The target was the Transposase IS111A/IS1328/IS1533 N-terminal domain-containing protein from Campylobacteraceae.

Target sequence: MDEILLKNSIILKKSQSVNLNELFKTRSYSCMLGVDLSSKNVIVFYRDAKSRFISKDALRLEEMSKVVIKQSGRVVKEKLFFYNSEICSKALNLLKQSGWKCFFVM

Starting minibinder sequence: SGGKFKWKGKTAKYWYNKKTKIFTMIMRDKNGDPVLVAHAKNLKFKFYDSDGDELPPSMDSAIFSKKTKGLTKKDLRKILAKLERIIAKADQ

The two are predicted to dock like this:
């Protein structure tokens, strides 16, 4: 996670992993809550899956983020999504319209 | 371009983007907790403590050491010189 964040000039000073398996039974997503250098609360999702990311995946990601944010009690200012698959342009647009910053990683 | 180095039992990881001239580094203790953060654009460095508060150059030495879990201002000068060399080498 640090390498992916550093490659994109993102520093989280206070971060903690979120166990998504207890909430969503997912094996492909990792989630982290953190605070950036501007003291903004940040949520980070990393999808480690090779299947193409489609609109249904974007809707699920948004739903998961809403639950995690609500459970955390934080006012999250930044939503970051890292993926290593092909991504449907409609899905990418849905995420951007919902306020996500999206990053392709190798 | 990225890399890592060790300093007094702590591990620093960094990344430098040659196009934007943005450099980032986070140094963590053995428990993974941050102790020093560096950010620079065009070699203009800012440093932050474990709480993300900026560390001004004029800060009292004893306060600096408490906020960075035992680093000294001399350590900071040496670390800065190392970071400048890393950037200079990458820009060659």
């Amino acid at each position: 996670m640090d390498e992916i964040l550093l490659k994109n000039s993102i520093i989280l000073k206070k971060s903690q992993s979120v166990n998504l398996n207890e909430l969503f039974k997912t094996r492909s997503y990792s989630c982290m809550l953190g605070v950036d250098l501007s003291s903004k609360n940040v949520i980070v999702f990393y999808r480690d899956a090779k299947s193409r990311f489609i609109s249904k995946d974007a809707l699920r990601l948004e739903e998961m983020s809403k639950v995690v944010i609500k459970q955390s009690g934080r006012v999250v200012k930044e939503k970051l999504f890292f993926y290593n698959s092909e991504i449907c342009s409609k899905a990418l647009n849905l995420l951007k319209q919902s306020g996500w910053k999206c990053f392709f990683v190798m | 371009s990225g890399g890592k180095f060790k300093w007094k039992g702590k591990t620093a990881k960094y990344w430098y983007n040659k196009k934007t001239k943005i450099f980032t580094m986070i140094m963590r203790d053995k428990n993974g907790d941050p102790v020093l953060v560096a950010h620079a654009k065009n070699l203009k460095f800012k440093f932050y403590d474990s709480d993300g508060d900026e560390l001004p150059p004029s800060m009292d030495s004893a306060i600096f050491s408490k906020k960075t879990k035992g680093l000294t201002k001399k350590d900071l000068r040496k670390i800065l010189a190392k970071l400048e060399r890393i950037i200079a080498k990458a820009d060659q």

All structures and outcomes described here were predicted by computation, and none was checked by experiment.

The first mutant carried W15L, in strand 2 of the binder, where the tryptophan rested against L6 and K7 in a target helix. Its predicted interface was worse than that of the starting design, which remained the baseline. The mutant could not be placed on the target with confidence, so its contacts were unknown. Leucine is hydrophobic but may have been too small to replace the broad aromatic face.

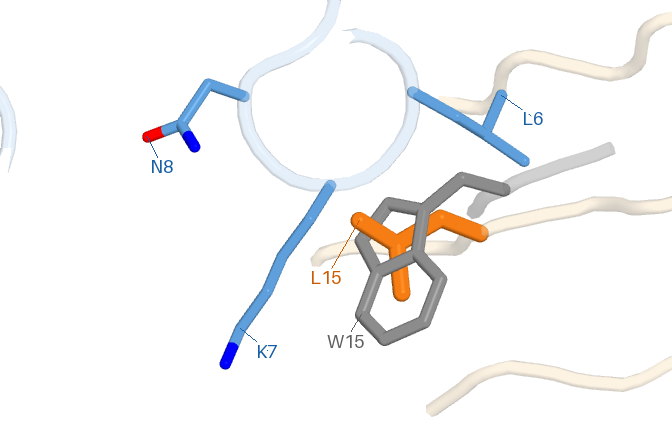
W15L is shown with target L6, K7 and N8, with the old side chain in gray, the new one in orange and the target's residues in blue. Here and below, any dashes link polar atoms that lie close in one sampled model; the text follows the consensus of the predictions, so the two can differ.

Y48F removed the hydroxyl from a strand 5 tyrosine that lay against L37 in a target loop. This mutation was predicted to leave the binder holding the target about as tightly, and it was not kept. F48 still met target L37, suggesting that the ring made this contact and the hydroxyl added little.

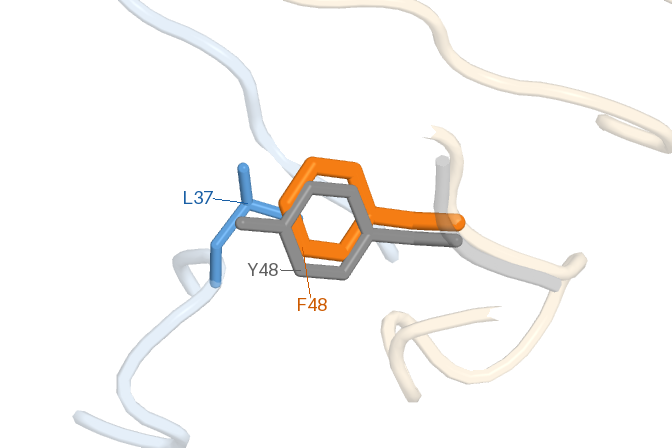
Y48F is shown beside target L37.

The next mutant combined K13S in strand 2 with I22K in strand 3. Binder K13 had only grazed target D2 and L6, and I22 had grazed target S9. With both mutations, the binder was expected to bind more tightly, and it became the baseline. S13 brushed target L6, while K22 made no lasting contact. Elsewhere, binder I26 gained packing against target I11, and P34 against target K13. Binder R28 traded its salt bridge with target D2 for a hydrogen bond to the backbone of target L12, and Y48 lost its packing on target L37. The gain may have come from this rearrangement, but the pair did not reveal which mutation was responsible.

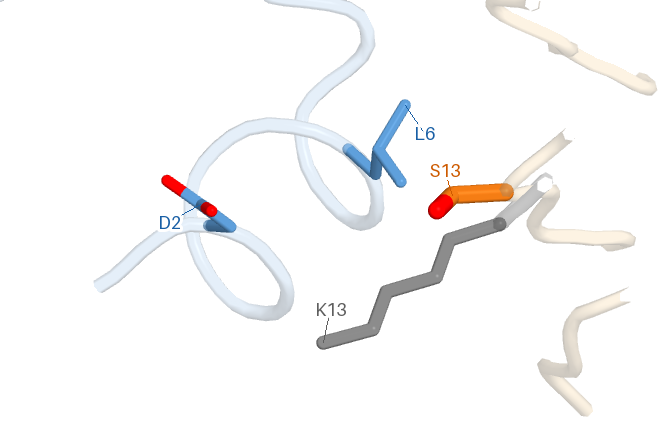
K13S is shown with target D2 and L6.

V37F enlarged a strand 4 residue that, in the new baseline, touched target I11 and L37. Predicted affinity increased greatly, and the mutation was carried forward. F37 lay against target I11 and K13, and the binder shifted on the target. Binder T24 gained a hydrogen bond to the backbone of target L6, I26 packed against that same leucine, and R28 recovered its salt bridge with target D2. The bond from R28 to target L12 was lost, as were the contacts of binder P34 and D51 with target K13. The ring probably covered the isoleucine and the lysine's hydrocarbon stem better than valine could, while favoring a better overall fit.

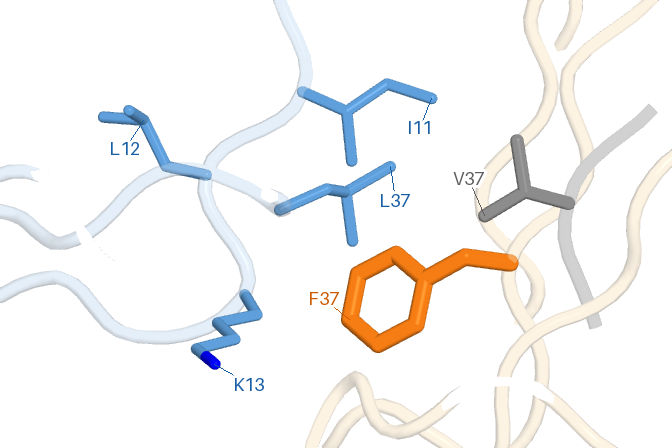
V37F is shown among target I11, L12, K13 and L37.

W15Y put a smaller aromatic residue in place of the tryptophan that contacted target L6 and K7. The modelled interface was about as good as that of the baseline, which was retained. Y15 kept both contacts. Set beside the leucine mutant, this suggested that a flat ring mattered more here than tryptophan itself.

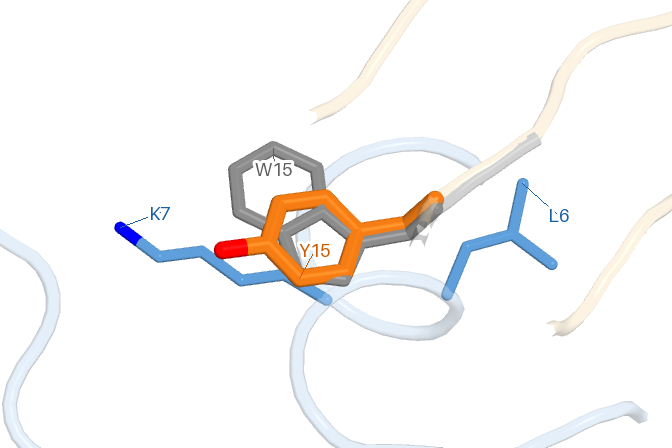
W15Y is shown against target L6 and K7.

F37K and A38V were made together in strand 4, where F37 packed against target I11 and K13, and A38 scarcely reached I11. The pair was predicted to leave the binder far less tightly bound and was discarded. K37 still touched target I11 and formed hydrogen bonds to the backbone of target L12 and K13, while V38 stayed peripheral. Binder K22 gained packing on target S9, but I26 lost its contact with I11. The new hydrogen bonds probably could not repay the cost of replacing a ring with a charge beside a nonpolar surface, although A38V may have contributed.

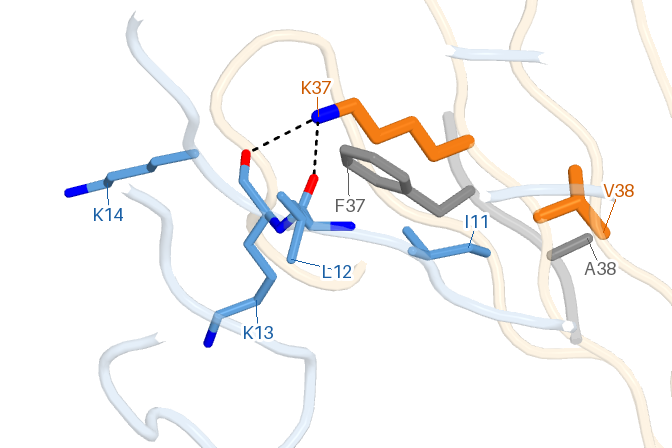
F37K and A38V are shown with target I11, L12, K13 and K14.

K22I restored the original residue at a strand 3 position where lysine only skimmed target S9. This binder was computed to bind more tightly and became the baseline, retaining K13S and V37F. I22 also only skimmed S9, so the contacts did not explain the gain. Isoleucine's preference for β-strands may have helped.

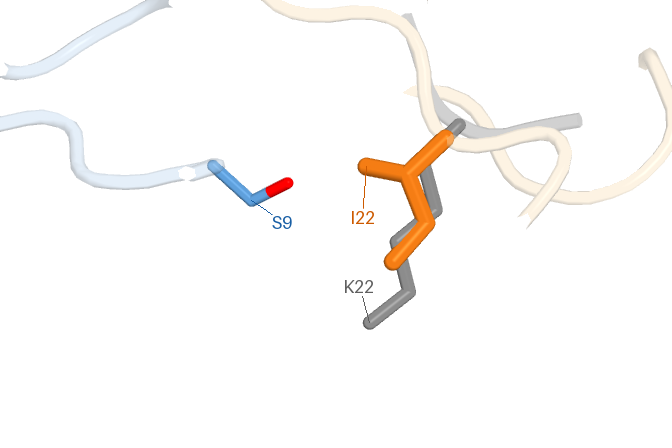
K22I is shown near target S9.

A38L enlarged the strand 4 alanine at the fringe of target I11. Predicted affinity roughly matched the baseline, and alanine stayed. L38 made no more than a glancing contact, although binder F37 gained packing on target L37. Extra bulk at position 38 seemed to offer little.

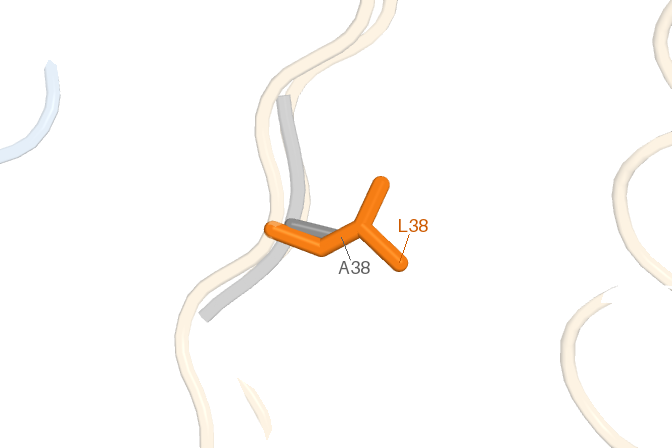
A38L is shown with no target residue close enough to be drawn.

W15Y was then made in the baseline containing I22, where the tryptophan still lay on target L6 and K7. The predicted interface was again about equal to that of the baseline, and W15 was retained. Tyrosine preserved both contacts, supporting the idea that either ring could cover this part of the helix.

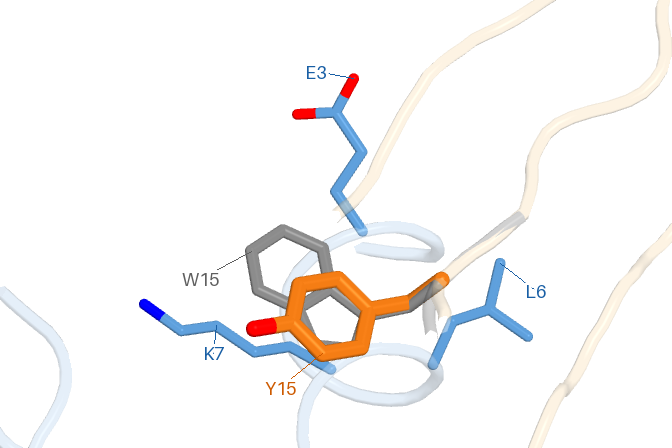
W15Y is shown with target E3, L6 and K7.

R28M replaced the strand 3 arginine that formed a salt bridge with target D2. The mutation was expected to weaken binding greatly and was not adopted. M28 had no persistent contact with the target, although binder W15 gained a hydrogen bond to the backbone of target K7. Methionine is long and flexible but uncharged, so losing the charge pair was the likely cause.

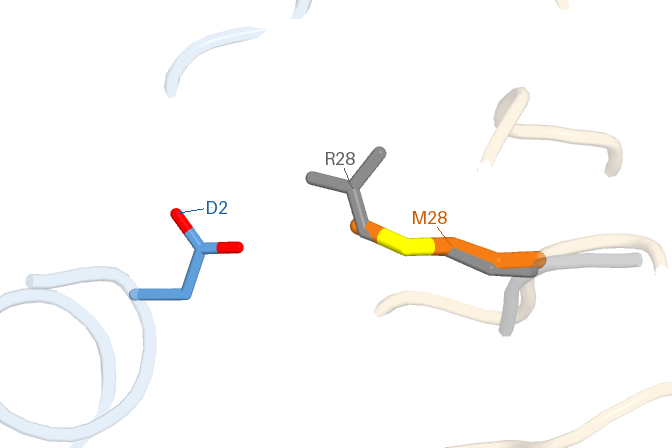
R28M is shown beside target D2.

The next mutant paired F37Q with Y48N, exchanging two aromatic residues for polar amides. F37 had covered target I11 and K13, and in this baseline Y48 lay against target L37. The binder was predicted to bind much more loosely, so neither mutation was kept. Q37 formed a hydrogen bond to the backbone of target K13, and N48 found no stable partner. Binder I26 left target L6 and I11 for D2, while binder H39 met I11. Lost hydrophobic packing probably explained the decline, though it could not be apportioned between the mutations.

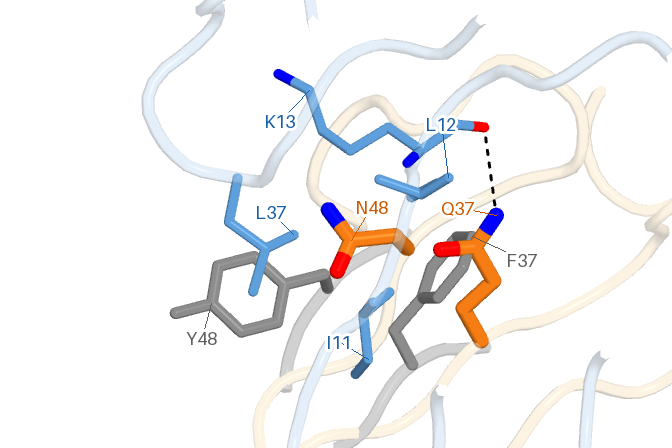
F37Q and Y48N are shown with target I11, L12, K13 and L37.

K18P altered a binder loop residue that had no sustained contact with the target. Computed affinity was about level with the baseline, which stood. P18 was likewise out of contact, and the loop apparently tolerated proline's restricted backbone.

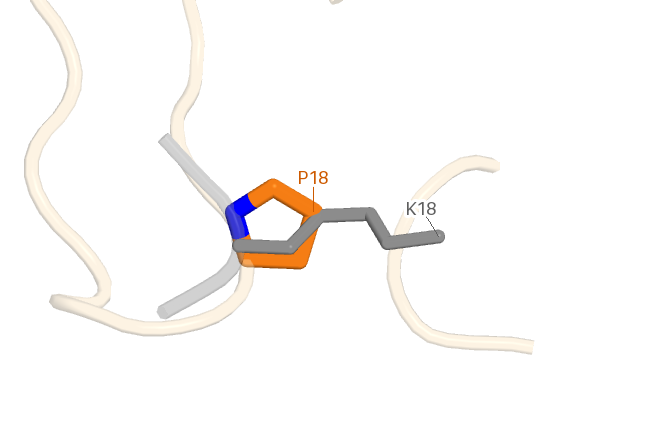
K18P is shown without target residues, none being near enough to draw.

I26K and R28Y changed strand 3 at two sites, where I26 packed against target L6 and I11, and R28 paired with target D2. The modelled interface was poorer than that of the baseline, and the pair was set aside. K26 took over the salt bridge to D2 but lacked the isoleucine's packing, while Y28 made no consistent contact. The replacement bridge may explain why the decline was milder than with R28M, although neither of these mutations was tested alone.

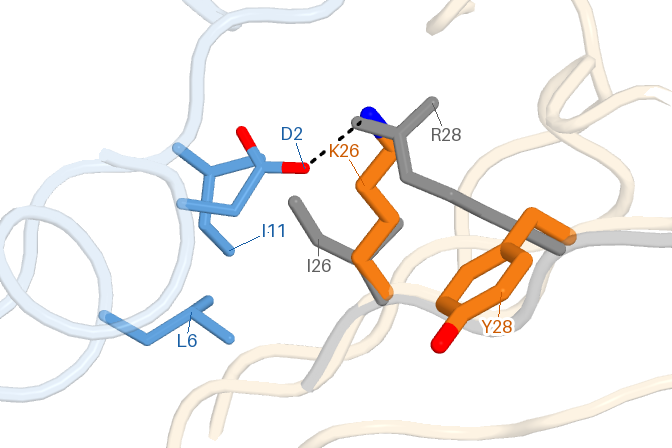
I26K and R28Y are shown with target D2, L6 and I11.

Y48M substituted a flexible side chain for the strand 5 ring that rested on target L37. It was predicted to leave the binder holding the target far less tightly, and tyrosine was retained. M48 still packed against L37, so the contacts alone did not account for the loss. Since phenylalanine had been tolerated in the starting design, the shape and rigidity of a ring probably mattered.

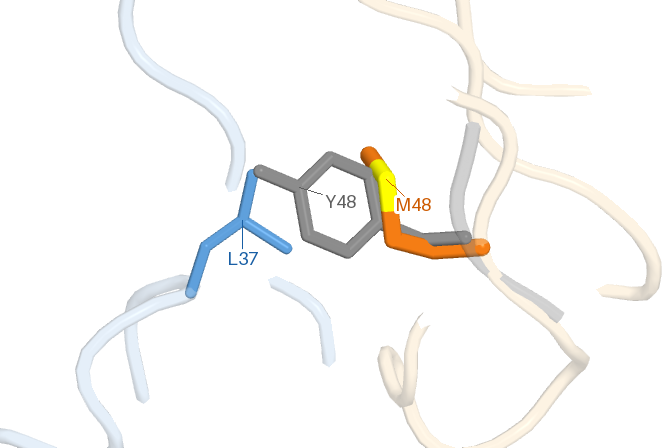
Y48M is shown against target L37.

G52N added a side chain to a binder loop glycine that lightly touched target K13 and L37. This mutant was expected to bind much more loosely and was dropped. N52 packed against target K13 and hydrogen-bonded to it through its own backbone, and binder S50 gained a backbone-to-backbone hydrogen bond with target K14. However, binder I26 lost its packing on target I11. Glycine may have allowed a loop shape that preserved this packing, which the added hydrogen bonds apparently could not replace.

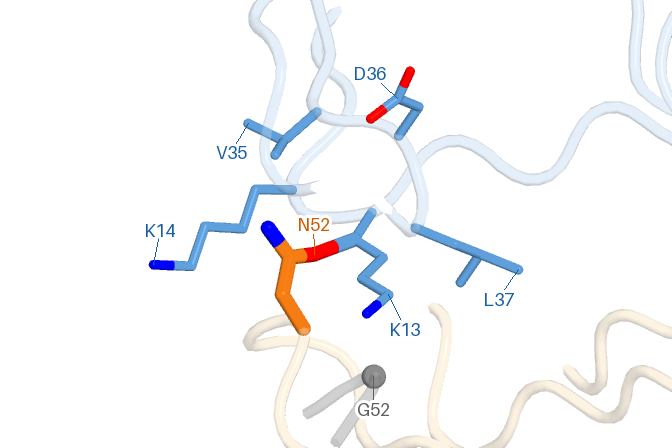
G52N is shown among target K13, K14, V35, D36 and L37.

Y14Q replaced a strand 2 tyrosine that made only marginal contact with target L6. Predicted affinity was close to that of the baseline, and the mutation was not carried forward. Q14 remained just as marginal, while binder F37 picked up a contact with target L37. Unlike the neighboring W15, this ring seemed to contribute little to the interface.

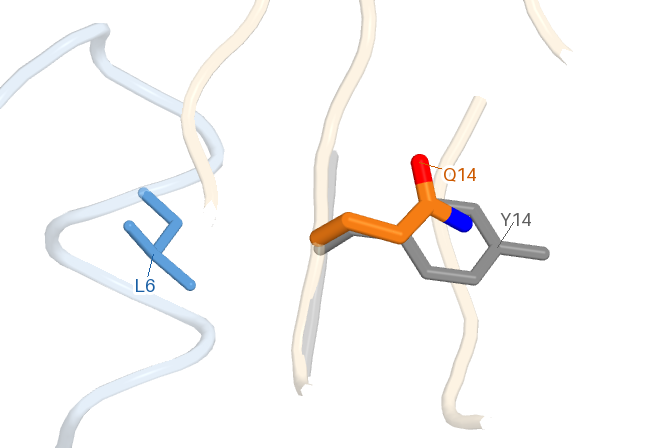
Y14Q is shown near target L6.

The best design overall differed from the start by K13S and V37F, position 22 having returned to isoleucine. Its interface was modelled with confidence, and it was predicted to bind far better than the starting design.

Final sequence: SGGKFKWKGKTASYWYNKKTKIFTMIMRDKNGDPVLFAHAKNLKFKFYDSDGDELPPSMDSAIFSKKTKGLTKKDLRKILAKLERIIAKADQ

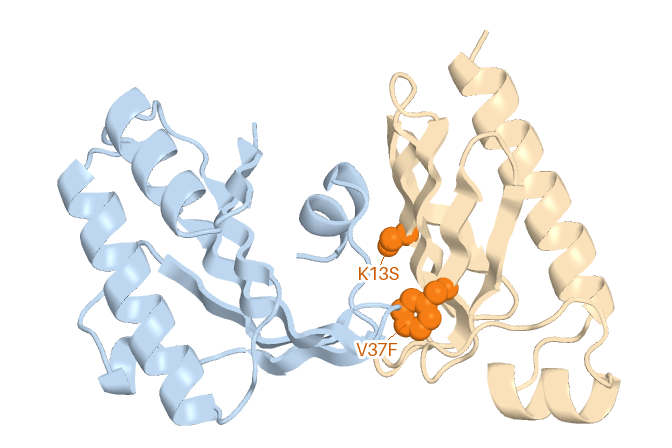
The whole final complex is shown with the target in pale blue, the binder in pale orange and the side chains changed by K13S and V37F as orange spheres.

The predictions favored a binder whose strands laid nonpolar side chains over target L6, I11 and L37, with aromatic rings at three positions. These were tryptophan or tyrosine at binder position 15 against target L6 and K7, phenylalanine at 37 against target I11 and K13, and tyrosine at 48 against target L37, where phenylalanine also served in the starting design. Binder I26 packed across target L6 and I11, and R28 supplied a positive charge for target D2. Binder T24, which was never varied, touched target L6, S9 and I11 and hydrogen-bonded to the L6 backbone. At the margins of the interface, isoleucine was preferred to lysine at binder position 22 and glycine to asparagine at 52, while the single mutations at 14, 18 and 38 made little difference.

The predictions disfavored leucine at 15, methionine at 48 and removal of the charge facing target D2. They also disfavored the double mutants that put polar or charged residues at 26 or 37, even though those residues formed new hydrogen bonds or a salt bridge. Polar contacts were best kept alongside the hydrophobic packing, and were a poor exchange for it.